# Mutating a minibinder against an S4 domain protein

The starting design is a helical minibinder of 64 residues that rests its second and third helices against an RNA-binding S4 domain-containing protein from Verrucomicrobiota.

Target sequence, possibly one domain of the full protein: MRLDQWLWCVRLYKSRSIAVEAIRAGHVKIGDAETKPAREVHPGDVVHARVGDHVRVLKAIGAPRSRVSAREVPGFAEDLTPPPVPAPPPGLGEPMVARRPRGAGRPTKRERRQIDGLLGA

Starting binder: SLLALFRRIQRAAARGDVDAVNRIYDAHLDAEEAMGKPSPEERAIMRRTNAFVDDFRERMERAQ

A model of the two together, with the target as the first chain:
């Protein structure tokens, strides 16, 4: 499945044309590389995509036949987006697939971005 | 050409063939990549095609 279609099918972008423009603008990378809309998505690909003011990180599990509901997305894309660095309260409308350390919307002391760059290494 | 592909998309949409619209839109996007920098006329066709496909898809989802 083409990357532009996959991004739309897993609901990362509102329309396929928006996904295409994002890829062409260099907002989407697989691994550390910019890519093309027609790039074929393979299981295990780690997609970094800028959506608005946020960067989303999705690992491809598979390619759905068509655009899936938000509830079905976890079967095709694993959300690896790092939790926000301890910062002002995040929006509480978090991605449905994402479960963060309990209290993801719970603010702690303001901490600058720091060690989160070592996120799973 | 982009115009020829857009006309094919319109014909597929007129018969309600969602799979054909998606397939021909793939071809439209591939042609865009192959052409390099589009002319102003080509950009206009691209915008019209995007708007048409988005509208068709919304209408088909609402009807089902």
């Amino acid at each position: 499945m083409r990357l532009d279609q996959w991004l739309w099918c897993v609901r990362l972008y509102k329309s396929r044309s928006i996904a295409v423009e994002a890829i062409r603008a260099g907002h989407v990378k697989i691994g550390d590389a910019e890519t093309k809309p027609a790039r074929e998505v393979h299981p295990g690909d780690v997609v970094h995509a800028r959506v608005g003011d946020h960067v989303r990180v999705l690992k491809a599990i598979g390619a759905p036949r068509s655009r899936v509901s938000a509830r079905e997305v976890p079967g095709f894309a694993e959300d690896l987006t790092p939790p926000p660095v301890p910062a002002p309260p995040p929006g509480l409308g978090e991605p449905m697939v994402a479960r963060r350390p309990r209290g993801a919307g719970r603010p702690t002391k303001r901490e600058r971005r720091q060690i989160d760059g070592l996120l799973g290494a | 050409s982009l115009l020829a592909l857009f006309r094919r998309i319109q014909r597929a949409a007129a018969r309600g063939d969602v799979d054909a619209v998606n397939r021909i839109y793939d071809a439209h996007l591939d042609a865009e990549e192959a052409m390099g920098k589009p002319s102003p006329e080509e950009r206009a066709i691209m915008r019209r095609t995007n708007a048409f496909v988005d509208d068709f898809r919304e209408r088909m989802e609402r009807a089902q």

Helix 2 faces a group of target arginines. Binder D26 forms a salt bridge with R16, D30 with R2, and both E32 and E33 with R24, while binder Y25 and L29 lie against target R16 and V20, respectively. On helix 3, binder N50, D54 and R57 meet target S17, S15 and W8, in that order.

All structures and binding effects here are computed, and none is measured in the lab. Each mutant is made from, and compared with, the best design so far, called the baseline. Mutations are always in the binder.

1. What does N22Q/I24L do to helix 2? Binder N22 only grazes target R16, and I24 has no lasting contact with the target. Predicted affinity increases, and the mutant becomes the baseline. Q22 lies against target Q5 and hydrogen bonds to it, while L24 stays out of the interface. Glutamine's extra reach is a plausible reason, though neither mutation is tested alone.

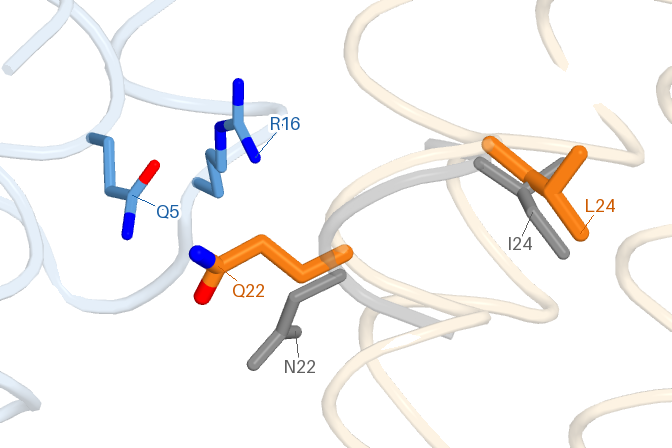
N22Q/I24L near target Q5 and R16, with old side chains in gray, new ones in orange and target residues in blue. Throughout, dashed lines are the polar contacts of just the one model drawn; the text follows the consensus of the predictions, so the two can differ.

2. How does E33N fare? Binder E33 forms a salt bridge with target R24 and rests on the target's loop residue P37. The calculation strongly disfavors the change, so E33 stays. The mutant cannot be placed reliably on the target. Asparagine is both shorter and neutral, so lost reach, lost charge or both could be responsible.

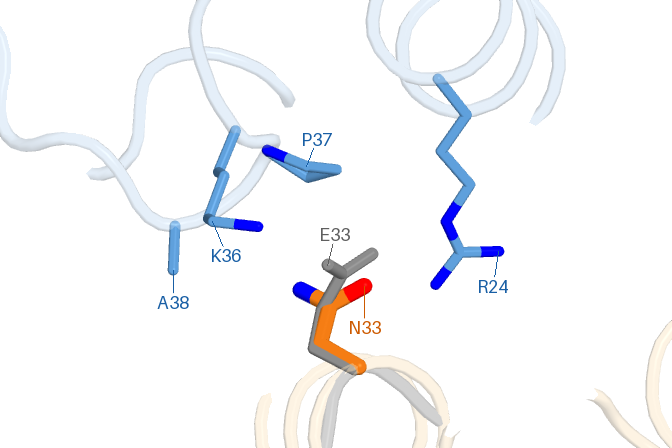
E33N laid onto the baseline pose, with target R24, K36, P37 and A38.

3. What about I45L/N50H, on helix 3? Binder I45 makes no steady target contact, and N50 sits against target S17. This pair is favored by the calculation, and both mutations join the baseline. H50 touches the same serine, and L45 has no regular partner. The histidine ring may cover that surface better, but the contacts neither explain the gain nor show which mutation supplies it.

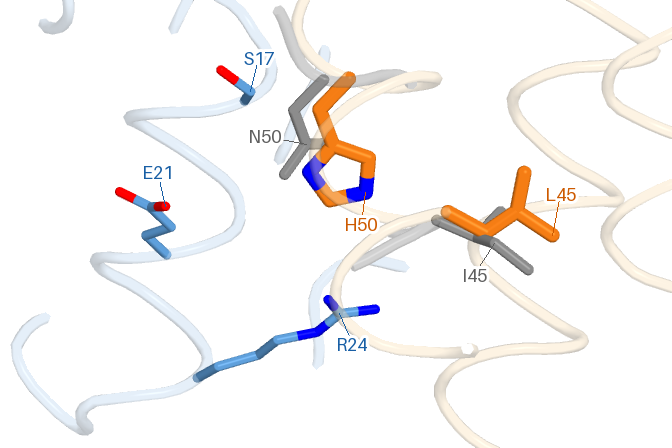
I45L/N50H, shown with target S17, E21 and R24.

4. What happens with Y25F/H50S? Binder Y25 lies along target R16, and H50 against target S17. Predicted affinity decreases sharply, and the baseline stands. F25 still meets the arginine, but S50 hardly reaches the serine. Binder D54 also loses a hydrogen bond to the backbone of target S17, while binder L29 picks up contact with target R2. The cost could come from the missing tyrosine hydroxyl, the smaller side chain at 50, or both.

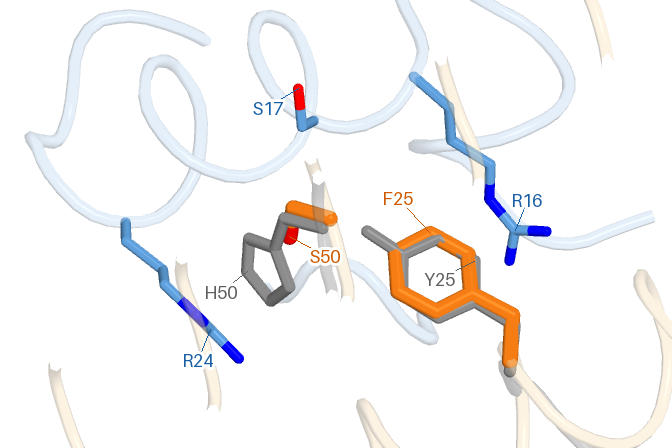
Y25F/H50S beside target R16, S17 and R24.

5. How does the interface respond to L29D/D30K? Binder L29 covers target V20, and D30 pairs with target R2. The mutant is heavily disfavored and is dropped. No dependable bound structure emerges. Chemistry suggests two problems: aspartate puts a charge against a hydrophobic valine, and lysine brings a positive charge toward an arginine.

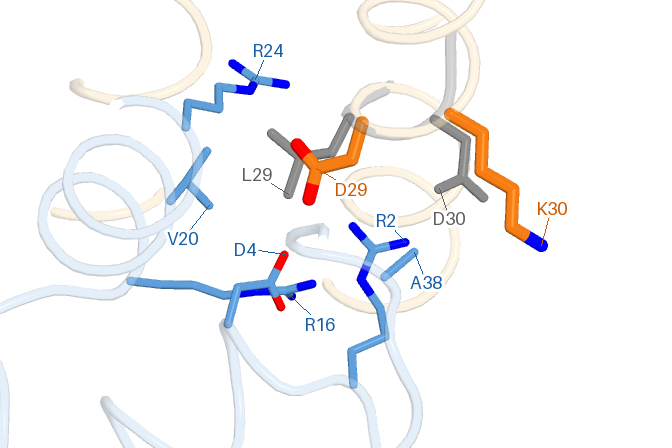
L29D/D30K superimposed on the baseline pose, with target residues including R2, V20 and R24.

6. What is the effect of E61R? In the baseline, binder E61 reaches from helix 3 to form a salt bridge with target R67, in a loop. There is a large decrease in predicted affinity, so the glutamate is kept. R61 finds no stable partner, and binder D54 loses its hydrogen bond to the target S17 backbone. Reversing the charge probably turns an attraction into a repulsion.

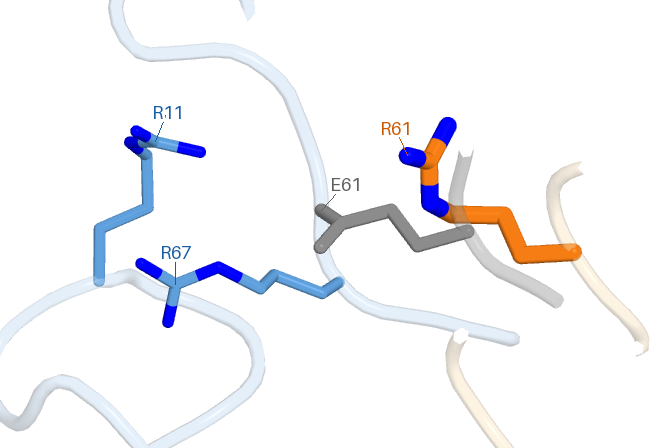
E61R with target R11 and R67.

7. Does D26E make a difference? Binder D26 leans on target R2 and, in this baseline, forms salt bridges with both R2 and R16. Predicted affinity decreases steeply, and D26 remains. E26 touches both arginines but keeps a salt bridge only to R16. Since the charge is unchanged, geometry is the likely issue: an extra methylene may carry the carboxylate past the spot where it can serve both.

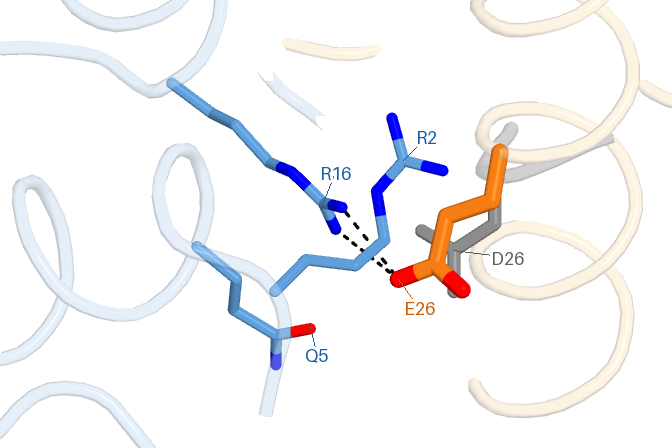
D26E among target R2, Q5 and R16.

8. What comes of Y25F/E33F? Binder Y25 contacts target R16, while E33 engages target R24 and P37. The calculation strongly disfavors the pair, and neither mutation is kept. F25 holds its contact, but F33 only brushes target R24 and A121, and binder E32 no longer lies against R24. Weaker pairing with that arginine is a reasonable explanation, although Y25F, shared with mutant 4, may contribute.

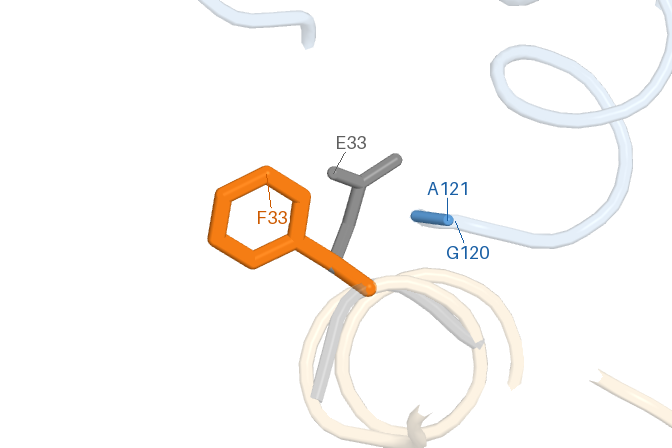
E33F near target G120 and A121, with the baseline binder laid onto the mutant's pose.

9. Where does E32K/E61D lead? Binder E32 lies against target R24 in a salt bridge, and E61 pairs with target R67. Predicted affinity decreases greatly, leaving the baseline as it is. The modelled placement is too uncertain to read contacts from. Lysine may repel R24, and the shorter aspartate may fall short of R67, but the two effects cannot be separated.

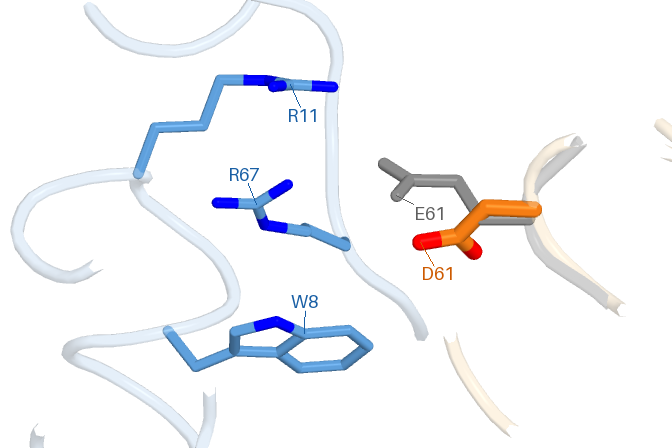
E61D overlaid on the baseline pose, with target W8, R11 and R67.

10. What does D54H do? Binder D54 nestles against target S15 and hydrogen bonds to S15, S17 and the S17 backbone. Histidine is strongly disfavored here and is not adopted. The calculation settles on no clear binding arrangement. A small carboxylate can accept several closely spaced hydrogen bonds, a pattern that a bulkier ring probably cannot reproduce.

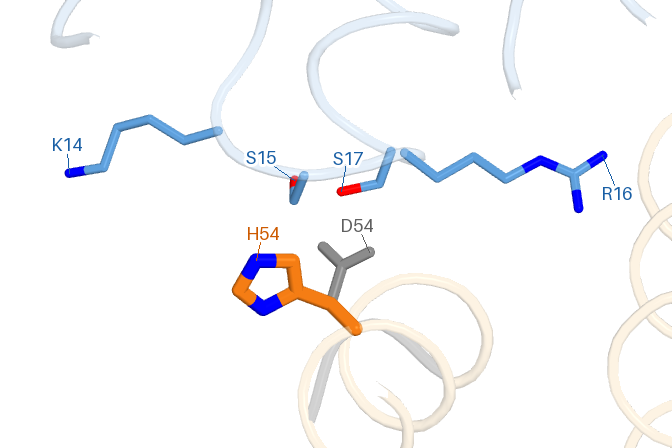
D54H placed on the baseline pose beside target K14, S15, R16 and S17.

11. And D54Q, at the same position? This replaces the same aspartate, with its hydrogen bonds to target S15 and S17. Predicted affinity again decreases by a wide margin, and D54 stays. This mutant also lacks a trustworthy pose. Glutamine can hydrogen bond but is longer and uncharged, which suggests that polarity alone is not enough at this site.

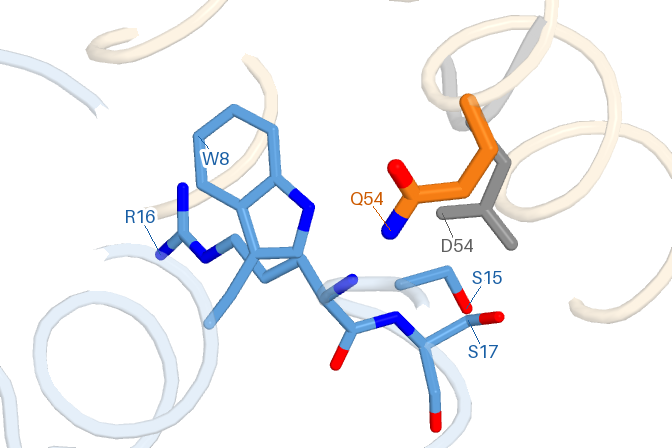
D54Q placed on the baseline pose beside target W8, S15, R16 and S17.

12. How does E33D/E61R compare with the baseline? Binder E33 contacts target R24 and P37, and E61 pairs with target R67. Predicted affinity decreases, so the mutant is set aside. D33 keeps the R24 salt bridge but leaves P37, R61 has no steady partner, and binder L29 gains a backbone hydrogen bond to target R24. The loss is smaller than with E61R alone, so D33 may compensate in part, perhaps through that new bond.

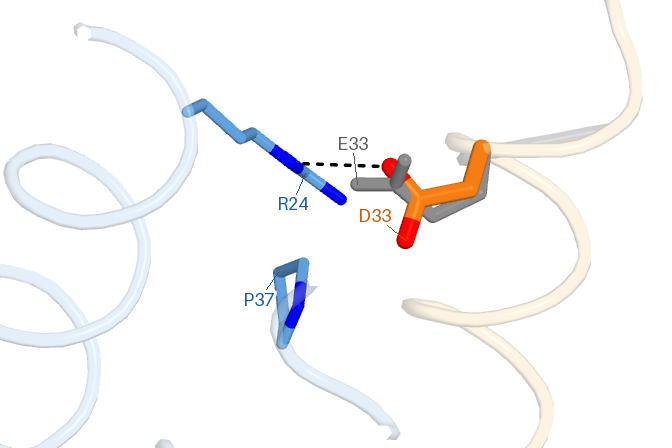
E33D with target R24 and P37.

13. What follows from R57N? Binder R57, on helix 3, lies against target W8. Predicted affinity increases markedly, and this mutant becomes the baseline. N57 keeps the tryptophan contact. On helix 2, binder Q22 switches its hydrogen bond from target Q5 to target R16, and binder D26 now sits near the like charge of target D4. Removing a positive charge that faces an arginine-rich surface may relieve repulsion, though the smaller side chain could also let the helices settle differently.

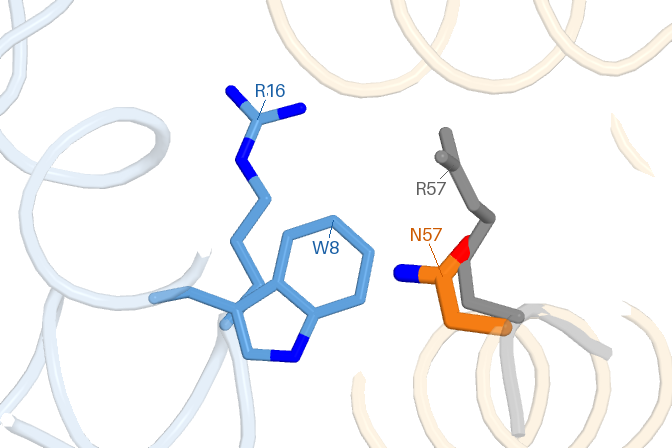
R57N with target W8 and R16.

14. What is the result of D26P/R47G? Binder D26 bridges target R2 and R16, close to target D4, while R47 has no persistent target contact. The pair is disfavored by the calculation and is not carried forward. P26 still touches R2 but makes neither salt bridge, and binder E33 slips off target P37. The lost bridges may matter, as may the tendency of proline and glycine to destabilize helices. The contacts do not explain why the penalty is milder than that of D26E on the earlier baseline.

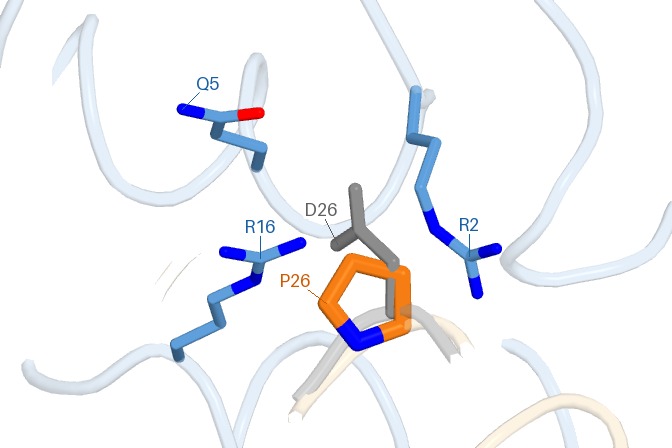
D26P among target R2, Q5 and R16.

15. How does Q22K/L29W play out? Binder Q22 hydrogen bonds to target R16, and L29 covers target V20 while making a backbone hydrogen bond to target R24. A large decrease in predicted affinity leaves the baseline in place. K22 meets target Q5 and bonds to the backbone of target R65, and W29 spreads over target S17 and V20. Meanwhile, binder E33 moves its salt bridge from target R24 to R2, D26 loses its bridge to R2, and E32 stops resting on R24. The new contacts seem to come at the expense of the established charge pairs.

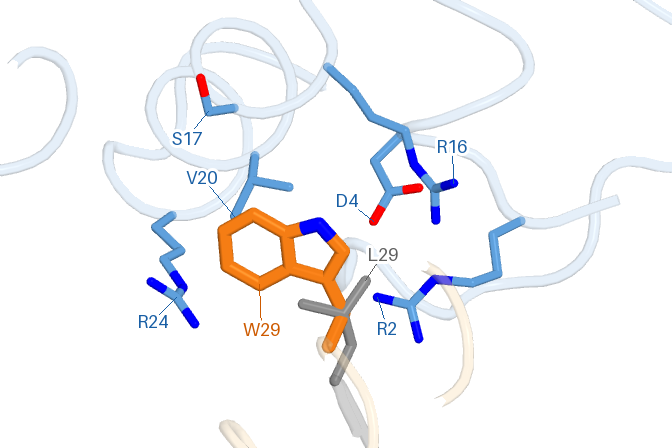
L29W with target residues including R2, S17, V20 and R24.

16. What about E33V/N57M? Binder E33 pairs with target R24 and touches P37, and N57 sits against target W8. The calculation disfavors this mutant by a wide margin, and it is discarded. M57 maintains contact with the tryptophan, whereas V33 scarcely reaches the arginine. The missing salt bridge is the most visible candidate, but the methionine may carry a cost too.

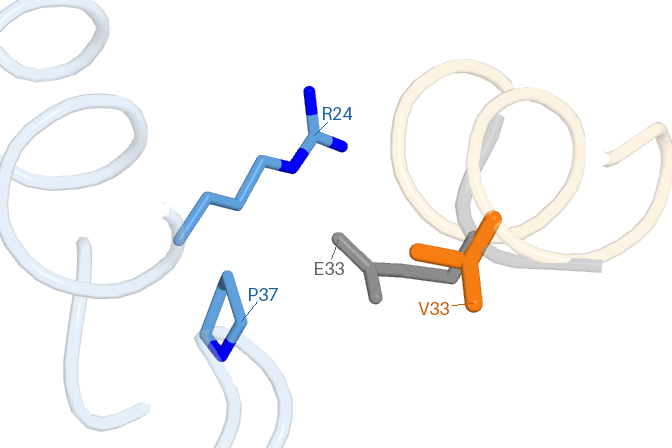
E33V beside target R24 and P37.

17. What changes with E32S/D54E? Binder E32 forms a salt bridge with target R24, and D54 hydrogen bonds to target S15 and S17. Predicted affinity decreases sharply, so both original residues stay. S32 makes only glancing contact with R24, and E54 touches S15 without the hydrogen bonds. Binder L29 gains contact with target R2. As at position 26, a longer acid appears to miss the geometry, although the lost bridge at 32 could matter as much.

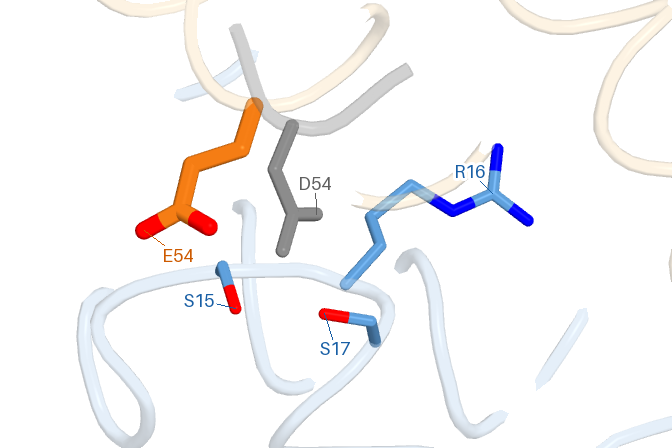
D54E with target S15, R16 and S17.

18. How is E33K/E61S received? Binder E33 contacts target R24 and P37, and E61 now forms salt bridges with both target R11 and R67. The mutant is disfavored, and the baseline holds. K33 skims target R24 and K36, and S61 skims target W8 and R67. Losing salt bridges at both sites probably accounts for the decrease. Yet the penalty is smaller than that of E33N on an earlier baseline, so charge alone cannot explain position 33.

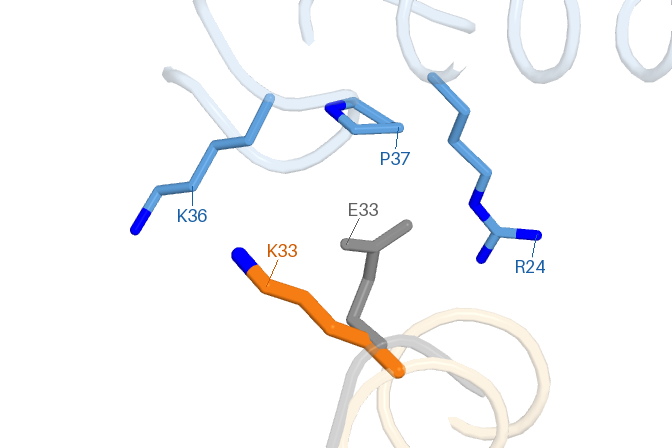
E33K near target R24, K36 and P37.

19. What does D26Y/E32D bring? Binder D26 pairs with target R2 and R16, and E32 with target R24. Predicted affinity decreases greatly, and neither mutation is retained. There is no reliable model of the complex to inspect. A bulky, neutral tyrosine may fit poorly between the arginines, and shortening the acid at 32 may add to the loss.

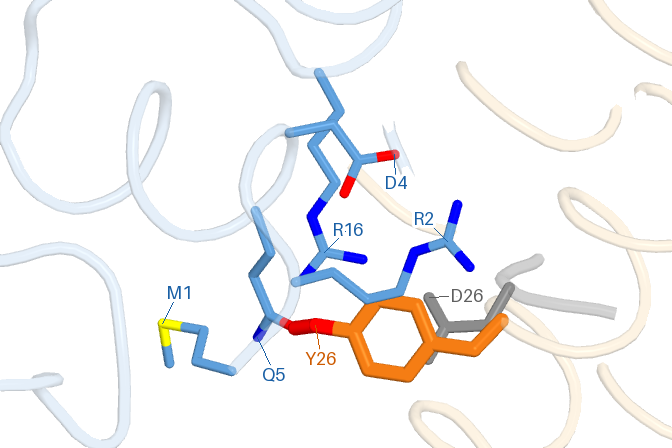
D26Y laid onto the baseline pose, with target residues including R2, D4 and R16.

The best design overall is mutant 13, which carries N22Q/I24L/I45L/N50H/R57N. Its predicted affinity is far higher than that of the starting design, and its interface is modelled with confidence.

Final binder: SLLALFRRIQRAAARGDVDAVQRLYDAHLDAEEAMGKPSPEERALMRRTHAFVDDFNERMERAQ

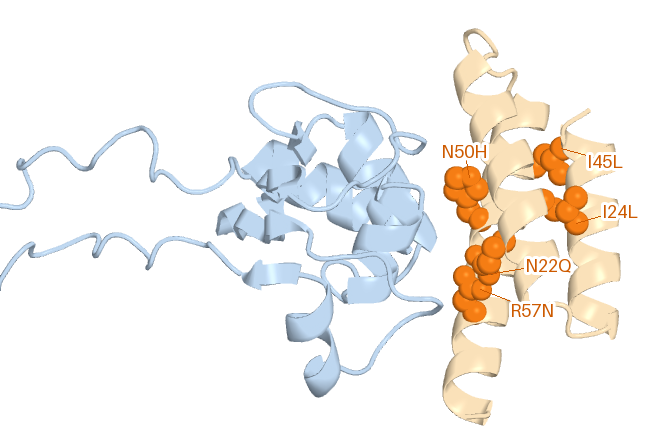
The whole final complex, with the target in pale blue, the binder in pale orange and side chains that differ from the start as orange spheres.

So what does this target want from a binder? The predictions favor an acidic face with side chains of the right length. On helix 2, that means aspartate at 26 to pair with target R2 and R16, aspartate at 30 for R2, and glutamates at 32 and 33 for R24, though aspartate at 33 can also make that bridge. Among these charges, the favored design has glutamine at 22 and tyrosine at 25 against target R16, and leucine at 29 over target V20. The evidence for positions 22, 25, 29, 30 and 32 comes only from double mutants, so those preferences are less certain.

On helix 3, the predictions favor aspartate at 54 to hydrogen bond with target S15 and S17, neutral asparagine over arginine at 57 against target W8, and glutamate at 61 to reach target R11 and R67. Histidine at 50 appears to suit target S17, although it too is never tested alone.

The calculations argue against putting positive residues in place of the interface acids, lengthening the aspartates at 26 and 54, and trading salt bridges for hydrophobic bulk. The design they favor most keeps every one of those acids and changes the residues around them.